# A minibinder against a HemN C-terminal domain-containing protein

The starting design was a helical minibinder of 68 residues, modelled against a HemN C-terminal domain-containing protein from Crenobacter.

Target sequence: MPYFVDTLIAGQQRPDEATRLRRQKFTLALLEALDECAVHGMPATLFINACTPYGLRPPDAERFLAELTGQGLIAACEGTLKITLAGQHQRAQLAAHLS

Starting binder: QNSKKLKEKRAYALYLIETIMVALEFEDSSKEAKEKALAKMEKKLRKADGVSDDLKKKAIKKIKRILQ

Structure prediction before any mutation:
């Protein structure tokens, strides 16, 4: 299982293009999901619990969310994830880049 | 009412996330194995109660665009 999950959370100084693309696709998936939830957002526990059966353990899912929060793309308010304005811009950029 | 719509949108969100995780996990698998895994996720969505057909269509379209 050194597949997607390992590439998502492993900080390689120079990841190959396939690894970078996978992270971008997963980032876009989360931003699109939060965009659909709009101002109400989605509890972080829903995201974390949804990821666990597919091999992304809770500490790793939390680290991923912390990375996006640190980039200003999402915010957590009382355990609820919401997309930010910067996240909306990145969502549009990623959607254009990956199409 | 509003809570019903929110529940539906959150179900859409989780389906999107889960399906992308599955697709990325199977990325190096055979074309047949990848297609089977994605078809299974699509079948799960089509059976989901409380999610409108429009939102189901939107989810499938979004997934295909992300994975292309």
């Amino acid at each position: 299982m050194p597949y997607f999950v390992d590439t998502l959370i492993a900080g390689q100084q120079r990841p190959d293009e396939a690894t970078r693309l996978r992270r971008q696709k997963f980032t876009l998936a989360l931003l699109e999901a939060l965009d659909e939830c709009a101002v109400h957002g989605m509890p972080a526990t829903l995201f974390i619990n949804a990821c666990t059966p597919y091999g992304l353990r809770p500490p790793d899912a939390e680290r991923f969310l912390a990375e996006l929060t640190g980039q200003g793309l999402i915010a957590a308010c009382e355990g609820t994830l919401k997309i930010t304005l910067a996240g909306q811009h990145q969502r549009a950029q990623l959607a254009a880049h990956l199409s | 009412q509003n809570s019903k719509k929110l529940k539906e949108k959150r179900a859409y969100a989780l389906y999107l996330i889960e399906t992308i995780m599955v697709a990325l996990e199977f990325e190096d698998s055979s074309k047949e194995a990848k297609e089977k895994a994605l078809a299974k996720m699509e079948k799960k969505l089509r059976k989901a109660d409380g999610v409108s057909d429009d939102l189901k269509k939107k989810a499938i379209k979004k997934i295909k665009r992300i994975l292309q």

The binder's first helix supplied most of the interface. Its A13, L16, I17, I20 and M21 covered a largely nonpolar target surface including F26, A29, A33, F47 and Y54. Binder K9, K58 and K62 formed salt bridges with target E36 or E32, while binder E27 and D28 paired with target R22.

All structures and outcomes described here were computed, with designs judged at the modelled interface rather than by experiment.

## 1. Position 12

Y was changed to F at position 12, where the tyrosine lay against target E36. The mutation was predicted to be neutral and was not kept. Phenylalanine made the same contact, suggesting that the hydroxyl contributed little.

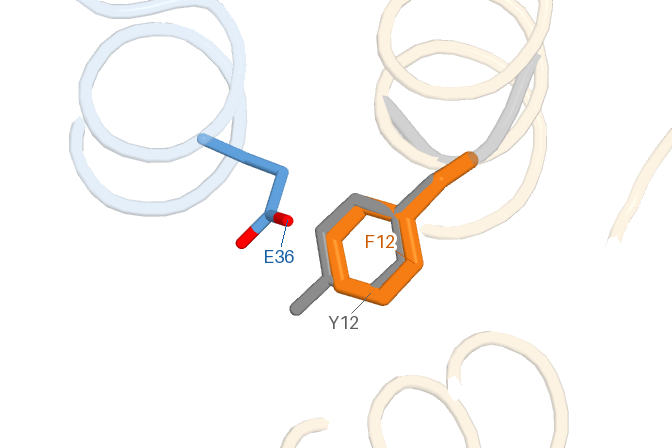
Y to F at position 12 beside target E36, with the old side chain gray, the new one orange and target residues blue. These views use one predicted model apiece and draw its polar contacts as dashes; the text follows the consensus of the predictions, so the two can differ.

## 2. Positions 10 and 66

This mutant combined R to L at position 10 with I to D at position 66. R10 had touched target P43 and hydrogen-bonded to the G41 backbone; I66 had rested on target K25, L28 and A29. The pair scored level with the starting design, which stayed in place. L10 traded the hydrogen bond for nonpolar contact with target M42 and L46, while D66 lost hold of the target. A gain may have offset a loss.

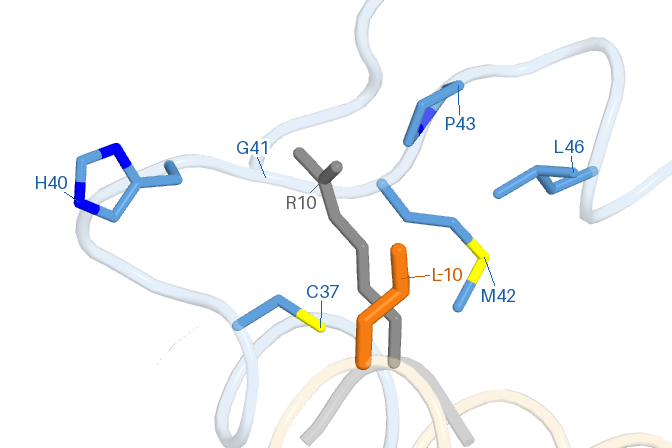
R to L at position 10, with target residues including G41, M42, P43 and L46.

## 3. Positions 10 and 58

R became K at position 10, and K became R at position 58. The arginine had bonded to the backbone of target G41, and the lysine had formed a salt bridge with target E36. Predicted binding was far worse. R58 kept the bridge, while K10 touched target P43 and L46 without the hydrogen bond. Leucine had also lacked that bond, so its absence alone is an unlikely explanation.

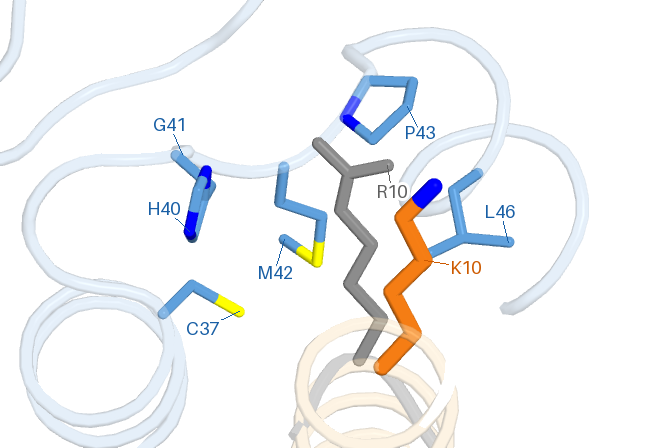
R to K at position 10, near target G41, P43 and L46.

## 4. Position 12

Y to W at position 12 enlarged the ring next to target E36. This mutant underperformed badly in silico. Tryptophan still reached E36, but binder I17 and E18 lost contact with target F26 and A50, respectively. The bulk may have disturbed the helix, although the neutral second mutant lost those contacts too.

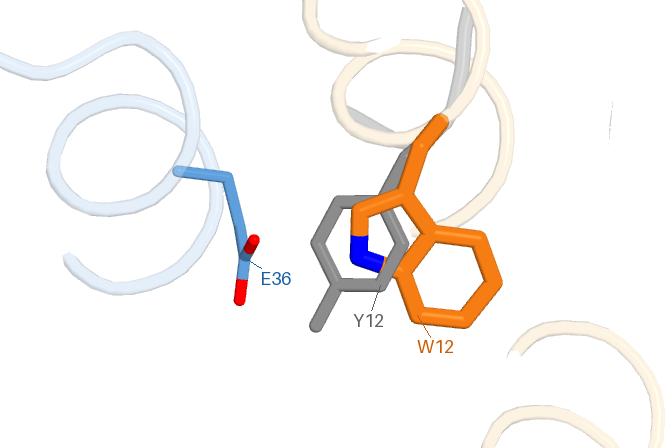
Y to W at position 12, beside target E36.

## 5. Positions 18 and 20

The mutations were E to K at position 18, which touched target A50 and Y54, and I to W at position 20, which touched target F26 and A29. The result was a much poorer predicted binder. K18 kept the same neighbors, whereas W20 exchanged target F26 for K25, and binder I66 lost target L28 and A29. Crowding by tryptophan is plausible, but the charge reversal could also have mattered.

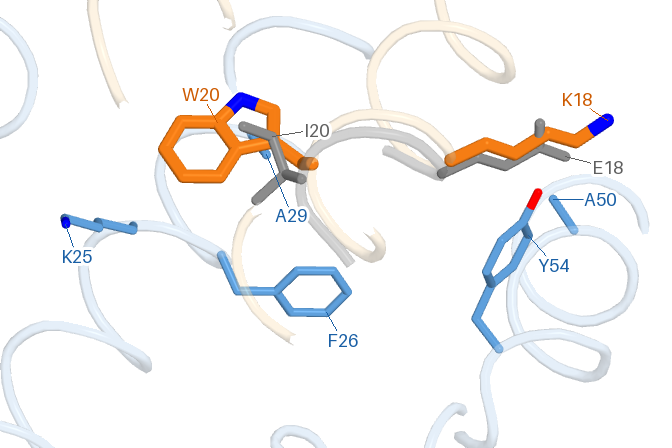
I to W at position 20 and E to K at position 18, with target K25, F26, A29, A50 and Y54.

## 6. Position 26

F was replaced by V at binder position 26, which had no lasting contact with the target. The mutant scored above the starting design and became the best design so far. Valine did not engage the target either, so direct contacts do not explain the gain.

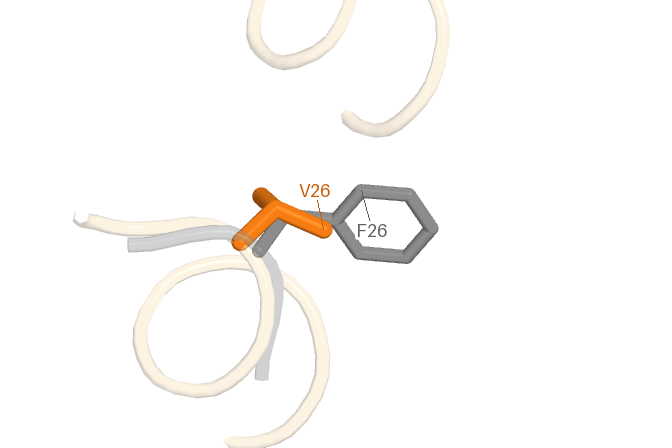
F to V at binder position 26, with no target residue near enough to draw.

## 7. Positions 21 and 62

M to L at position 21 was paired with K to V at position 62. M21 had sat among target F4, F26, C51 and Y54. K62 had formed a salt bridge with target E32 but also lay near the like charge of target R91. The mutant was predicted to bind better, and both mutations were carried forward with V26.

L21 kept the same partners, and V62 touched target E32 without a salt bridge. Binder K9 also lost its bridge to target E36. Leucine's lower flexibility, relief of the charge repulsion, or both may have helped.

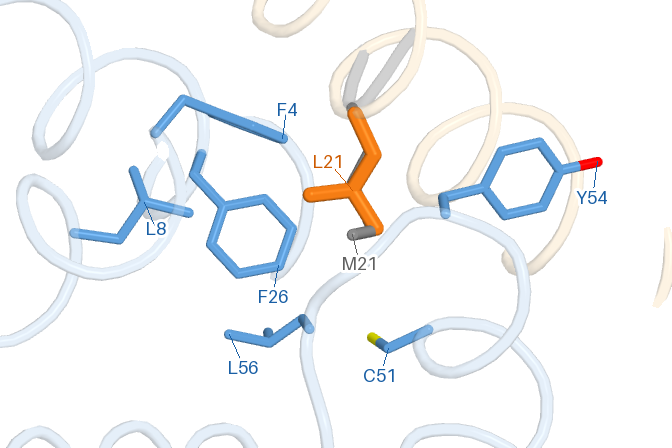
M to L at position 21, among target residues including F4, F26, C51 and Y54.

## 8. Position 22

V was changed to E at position 22, where it leaned on target Y54. The mutation was predicted to be deleterious. E22 gained a hydrogen bond to that tyrosine, but binder E18 lost contact with it. The bond may not have repaid the cost of partly removing a carboxylate from water.

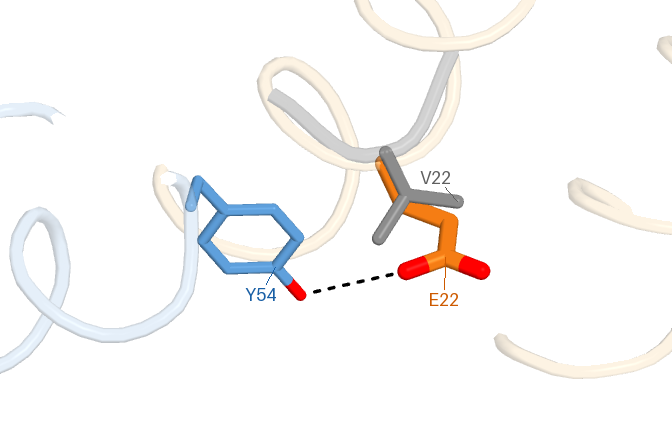
V to E at position 22, beside target Y54.

## 9. Positions 20 and 22

This mutant carried I to K at position 20 and V to E at position 22, replacing side chains that met target F26 and A29, and target Y54, respectively. It scored far below the best design so far. The binder shifted, K20 left target F26 and formed a salt bridge with target E32, and E22 hydrogen-bonded to Y54. The new polar bonds apparently could not make up for the nonpolar side chains removed.

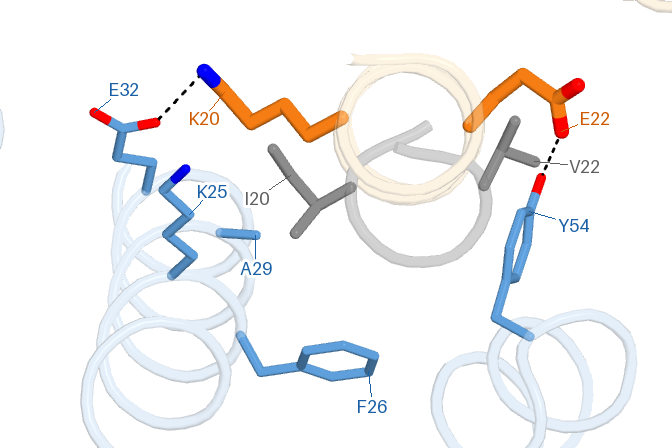
I to K at position 20 and V to E at position 22, with target F26, A29, E32 and Y54.

## 10. Positions 16 and 20

L to I at position 16 accompanied I to K at position 20. L16 had touched target E32 and A33, and I20 target F26 and A29. Together they were predicted to be strongly deleterious. I16 no longer held the target, and K20 retained only A29. Either loss could have loosened the middle of the helix.

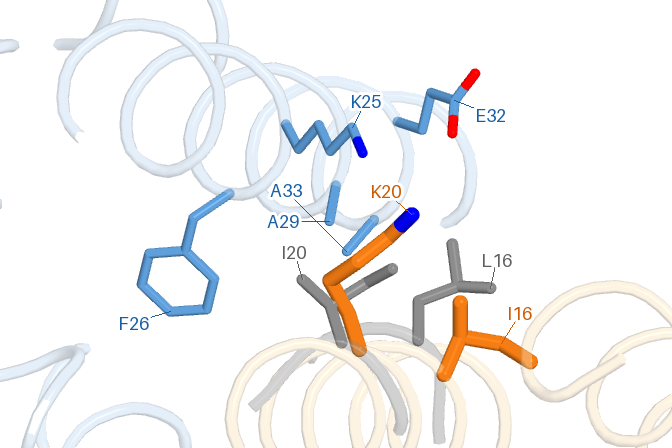
I to K at position 20 and L to I at position 16, with target F26, A29, E32 and A33.

## 11. Positions 13 and 20

A became S at position 13, opposite target A33, and I became K at position 20, over target F26 and A29. The mutant was predicted to bind much worse. S13 added a hydrogen bond to the A33 backbone, while K20 again lost F26. With lysine present, serine's own effect could not be judged.

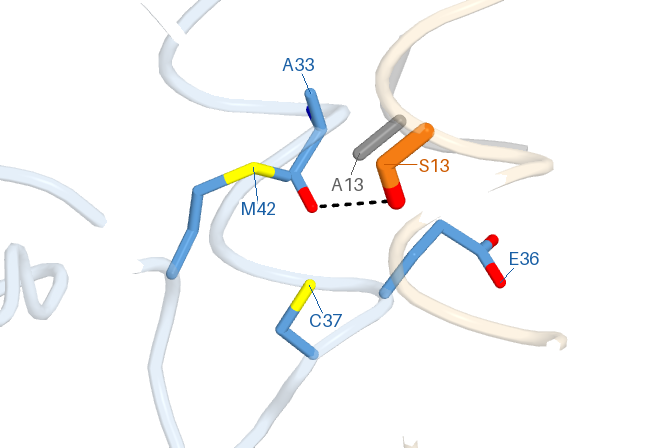
A to S at position 13, near target A33, E36, C37 and M42.

## 12. Position 17

I was replaced by F at position 17, which nestled against target F26, A33 and F47. In silico, the mutant underperformed by a wide margin. The ring lost A33 but reached target A29, L30, A50 and C51, while binder K9 and L16 lost contacts around target E36 and E32. It was probably too large to let the rest of the helix settle.

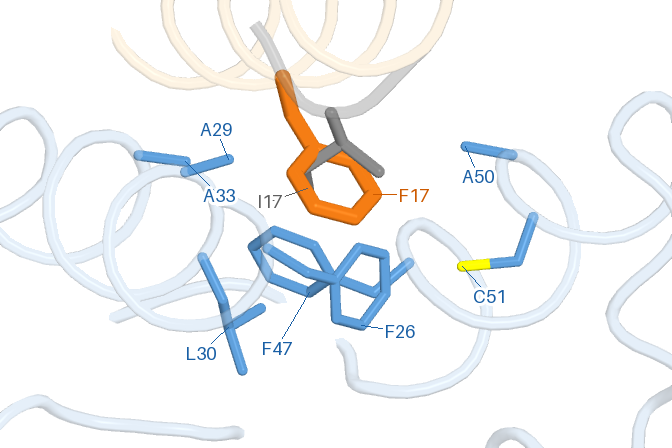
F in place of I at position 17, among target F26, A29, L30, A33, F47, A50 and C51.

## 13. Positions 14 and 25

The mutations were L to Y at position 14, next to target L46, and E to I at position 25, next to target F4. Predicted binding was essentially unchanged, and neither was kept. Y14 extended to target N49 and A50, hydrogen-bonding to the N49 backbone, and I25 added target Y54. These sites seemed to have room for variation, though the extra contacts brought no net gain.

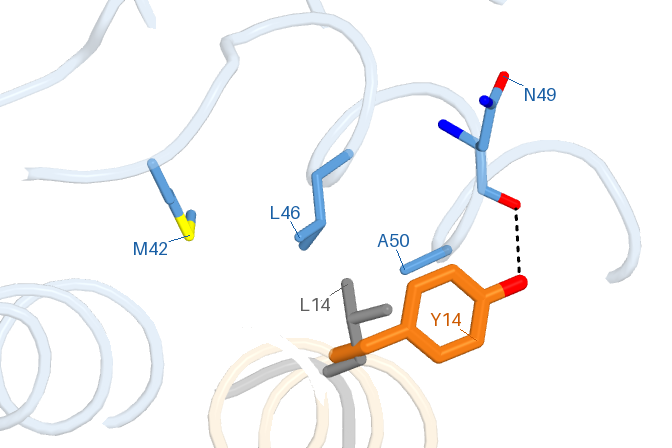
L to Y at position 14, with target M42, L46, N49 and A50.

## 14. Position 20

I to K at position 20 was made alone, replacing the side chain against target F26 and A29. This was a far poorer predicted binder. Lysine kept only A29, probably because a flexible, charged chain covers a nonpolar patch poorly. This mutation could by itself account for the large drops in mutants 9 to 11, leaving the effects of I16 and S13 unresolved.

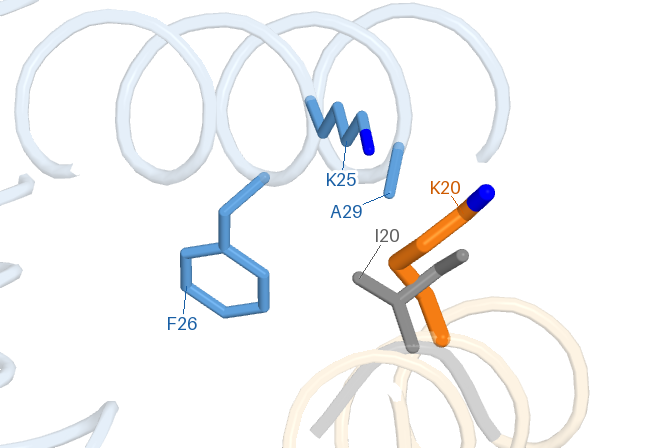
I to K at position 20, with target K25, F26 and A29.

## 15. Position 38

L was changed to K at position 38, a second-helix residue that did not steadily touch the target. The mutant scored well below the best design so far. K38 also stayed clear of the target, yet binder L55 and V62 lost target E36 and E32, respectively. The leucine may have supported the fold that positions the third helix.

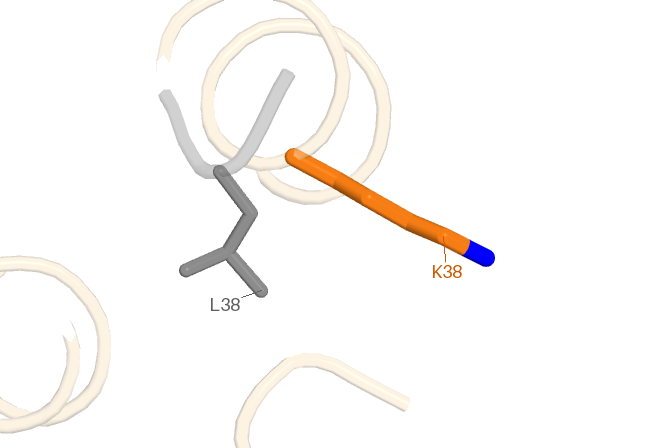
L to K at position 38, with no target residue near enough to draw.

## 16. Positions 12 and 17

Y to H at position 12 was combined with I to L at position 17. Y12 had touched target E36, and I17 target F26, A33 and F47. The combination was predicted to be highly deleterious. The binder could not be placed reliably on the target, so neither the new contacts nor the responsible mutation could be identified.

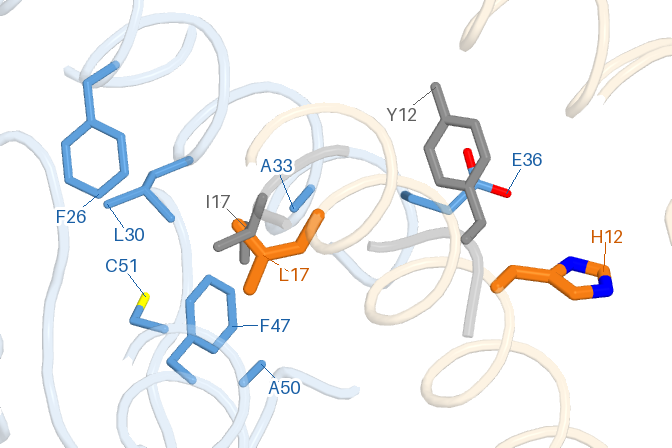
I to L at position 17 and Y to H at position 12, with target residues including F26, A33, E36 and F47.

## 17. Positions 12 and 66

This mutant had Y to F at position 12, beside target E36, and I to H at position 66, beside target K25, L28 and A29. It was predicted to bind far worse. F12 kept its contact, but H66 disengaged, and binder L55 and V62 lost target E36 and E32. Histidine is the likelier cause, since F12 had been neutral in the starting design. However, D66 had also disengaged in a neutral mutant, so that loss may not be the whole explanation.

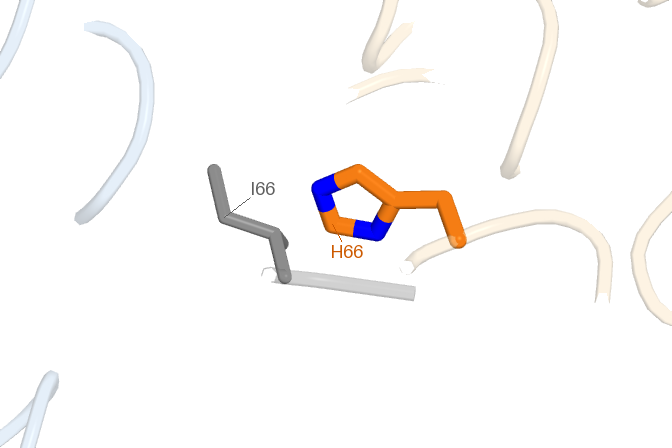
I to H at position 66, with the old binder laid onto the new pose and no target residue near enough to draw.

## The final design

The best design overall was mutant 7, carrying M to L at position 21, F to V at position 26 and K to V at position 62. It was predicted to bind far better than the starting design, with a confidently modelled interface.

Final binder: QNSKKLKEKRAYALYLIETILVALEVEDSSKEAKEKALAKMEKKLRKADGVSDDLKKKAIKVIKRILQ

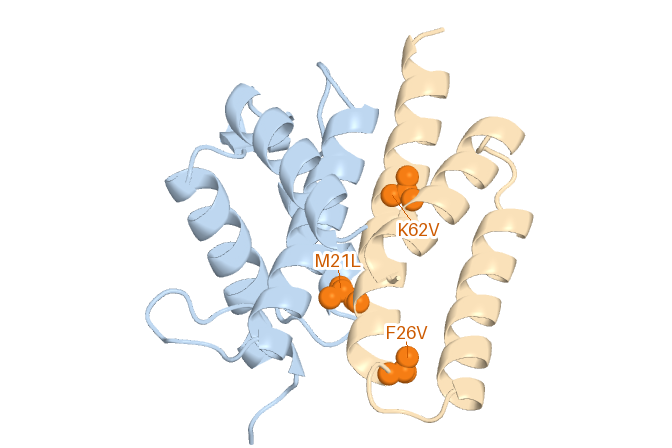
The final complex, with the target pale blue, the binder pale orange and the side chains changed from the start as orange spheres.

## What the target wants from a binder

The predictions favored a helix presenting medium-sized aliphatic side chains to the target surface around F26, A29, A33, F47 and Y54. Binder I17 and I20 were central, accompanied by L21 and V22. Around them, Y or F suited binder position 12, and the final design retained salt bridges from binder E27 to target R22 and from binder K58 to target E36. Outside the interface, V was preferred to F at binder position 26, and L to K at position 38.

The predictions argued against bulkier rings at binder positions 12 and 17, lysine at 20 and glutamate at 22. They favored a close nonpolar fit over added polar bonds: several mutants gained hydrogen bonds or a salt bridge without improving, while the combination of L21 and V62 improved despite giving up salt bridges.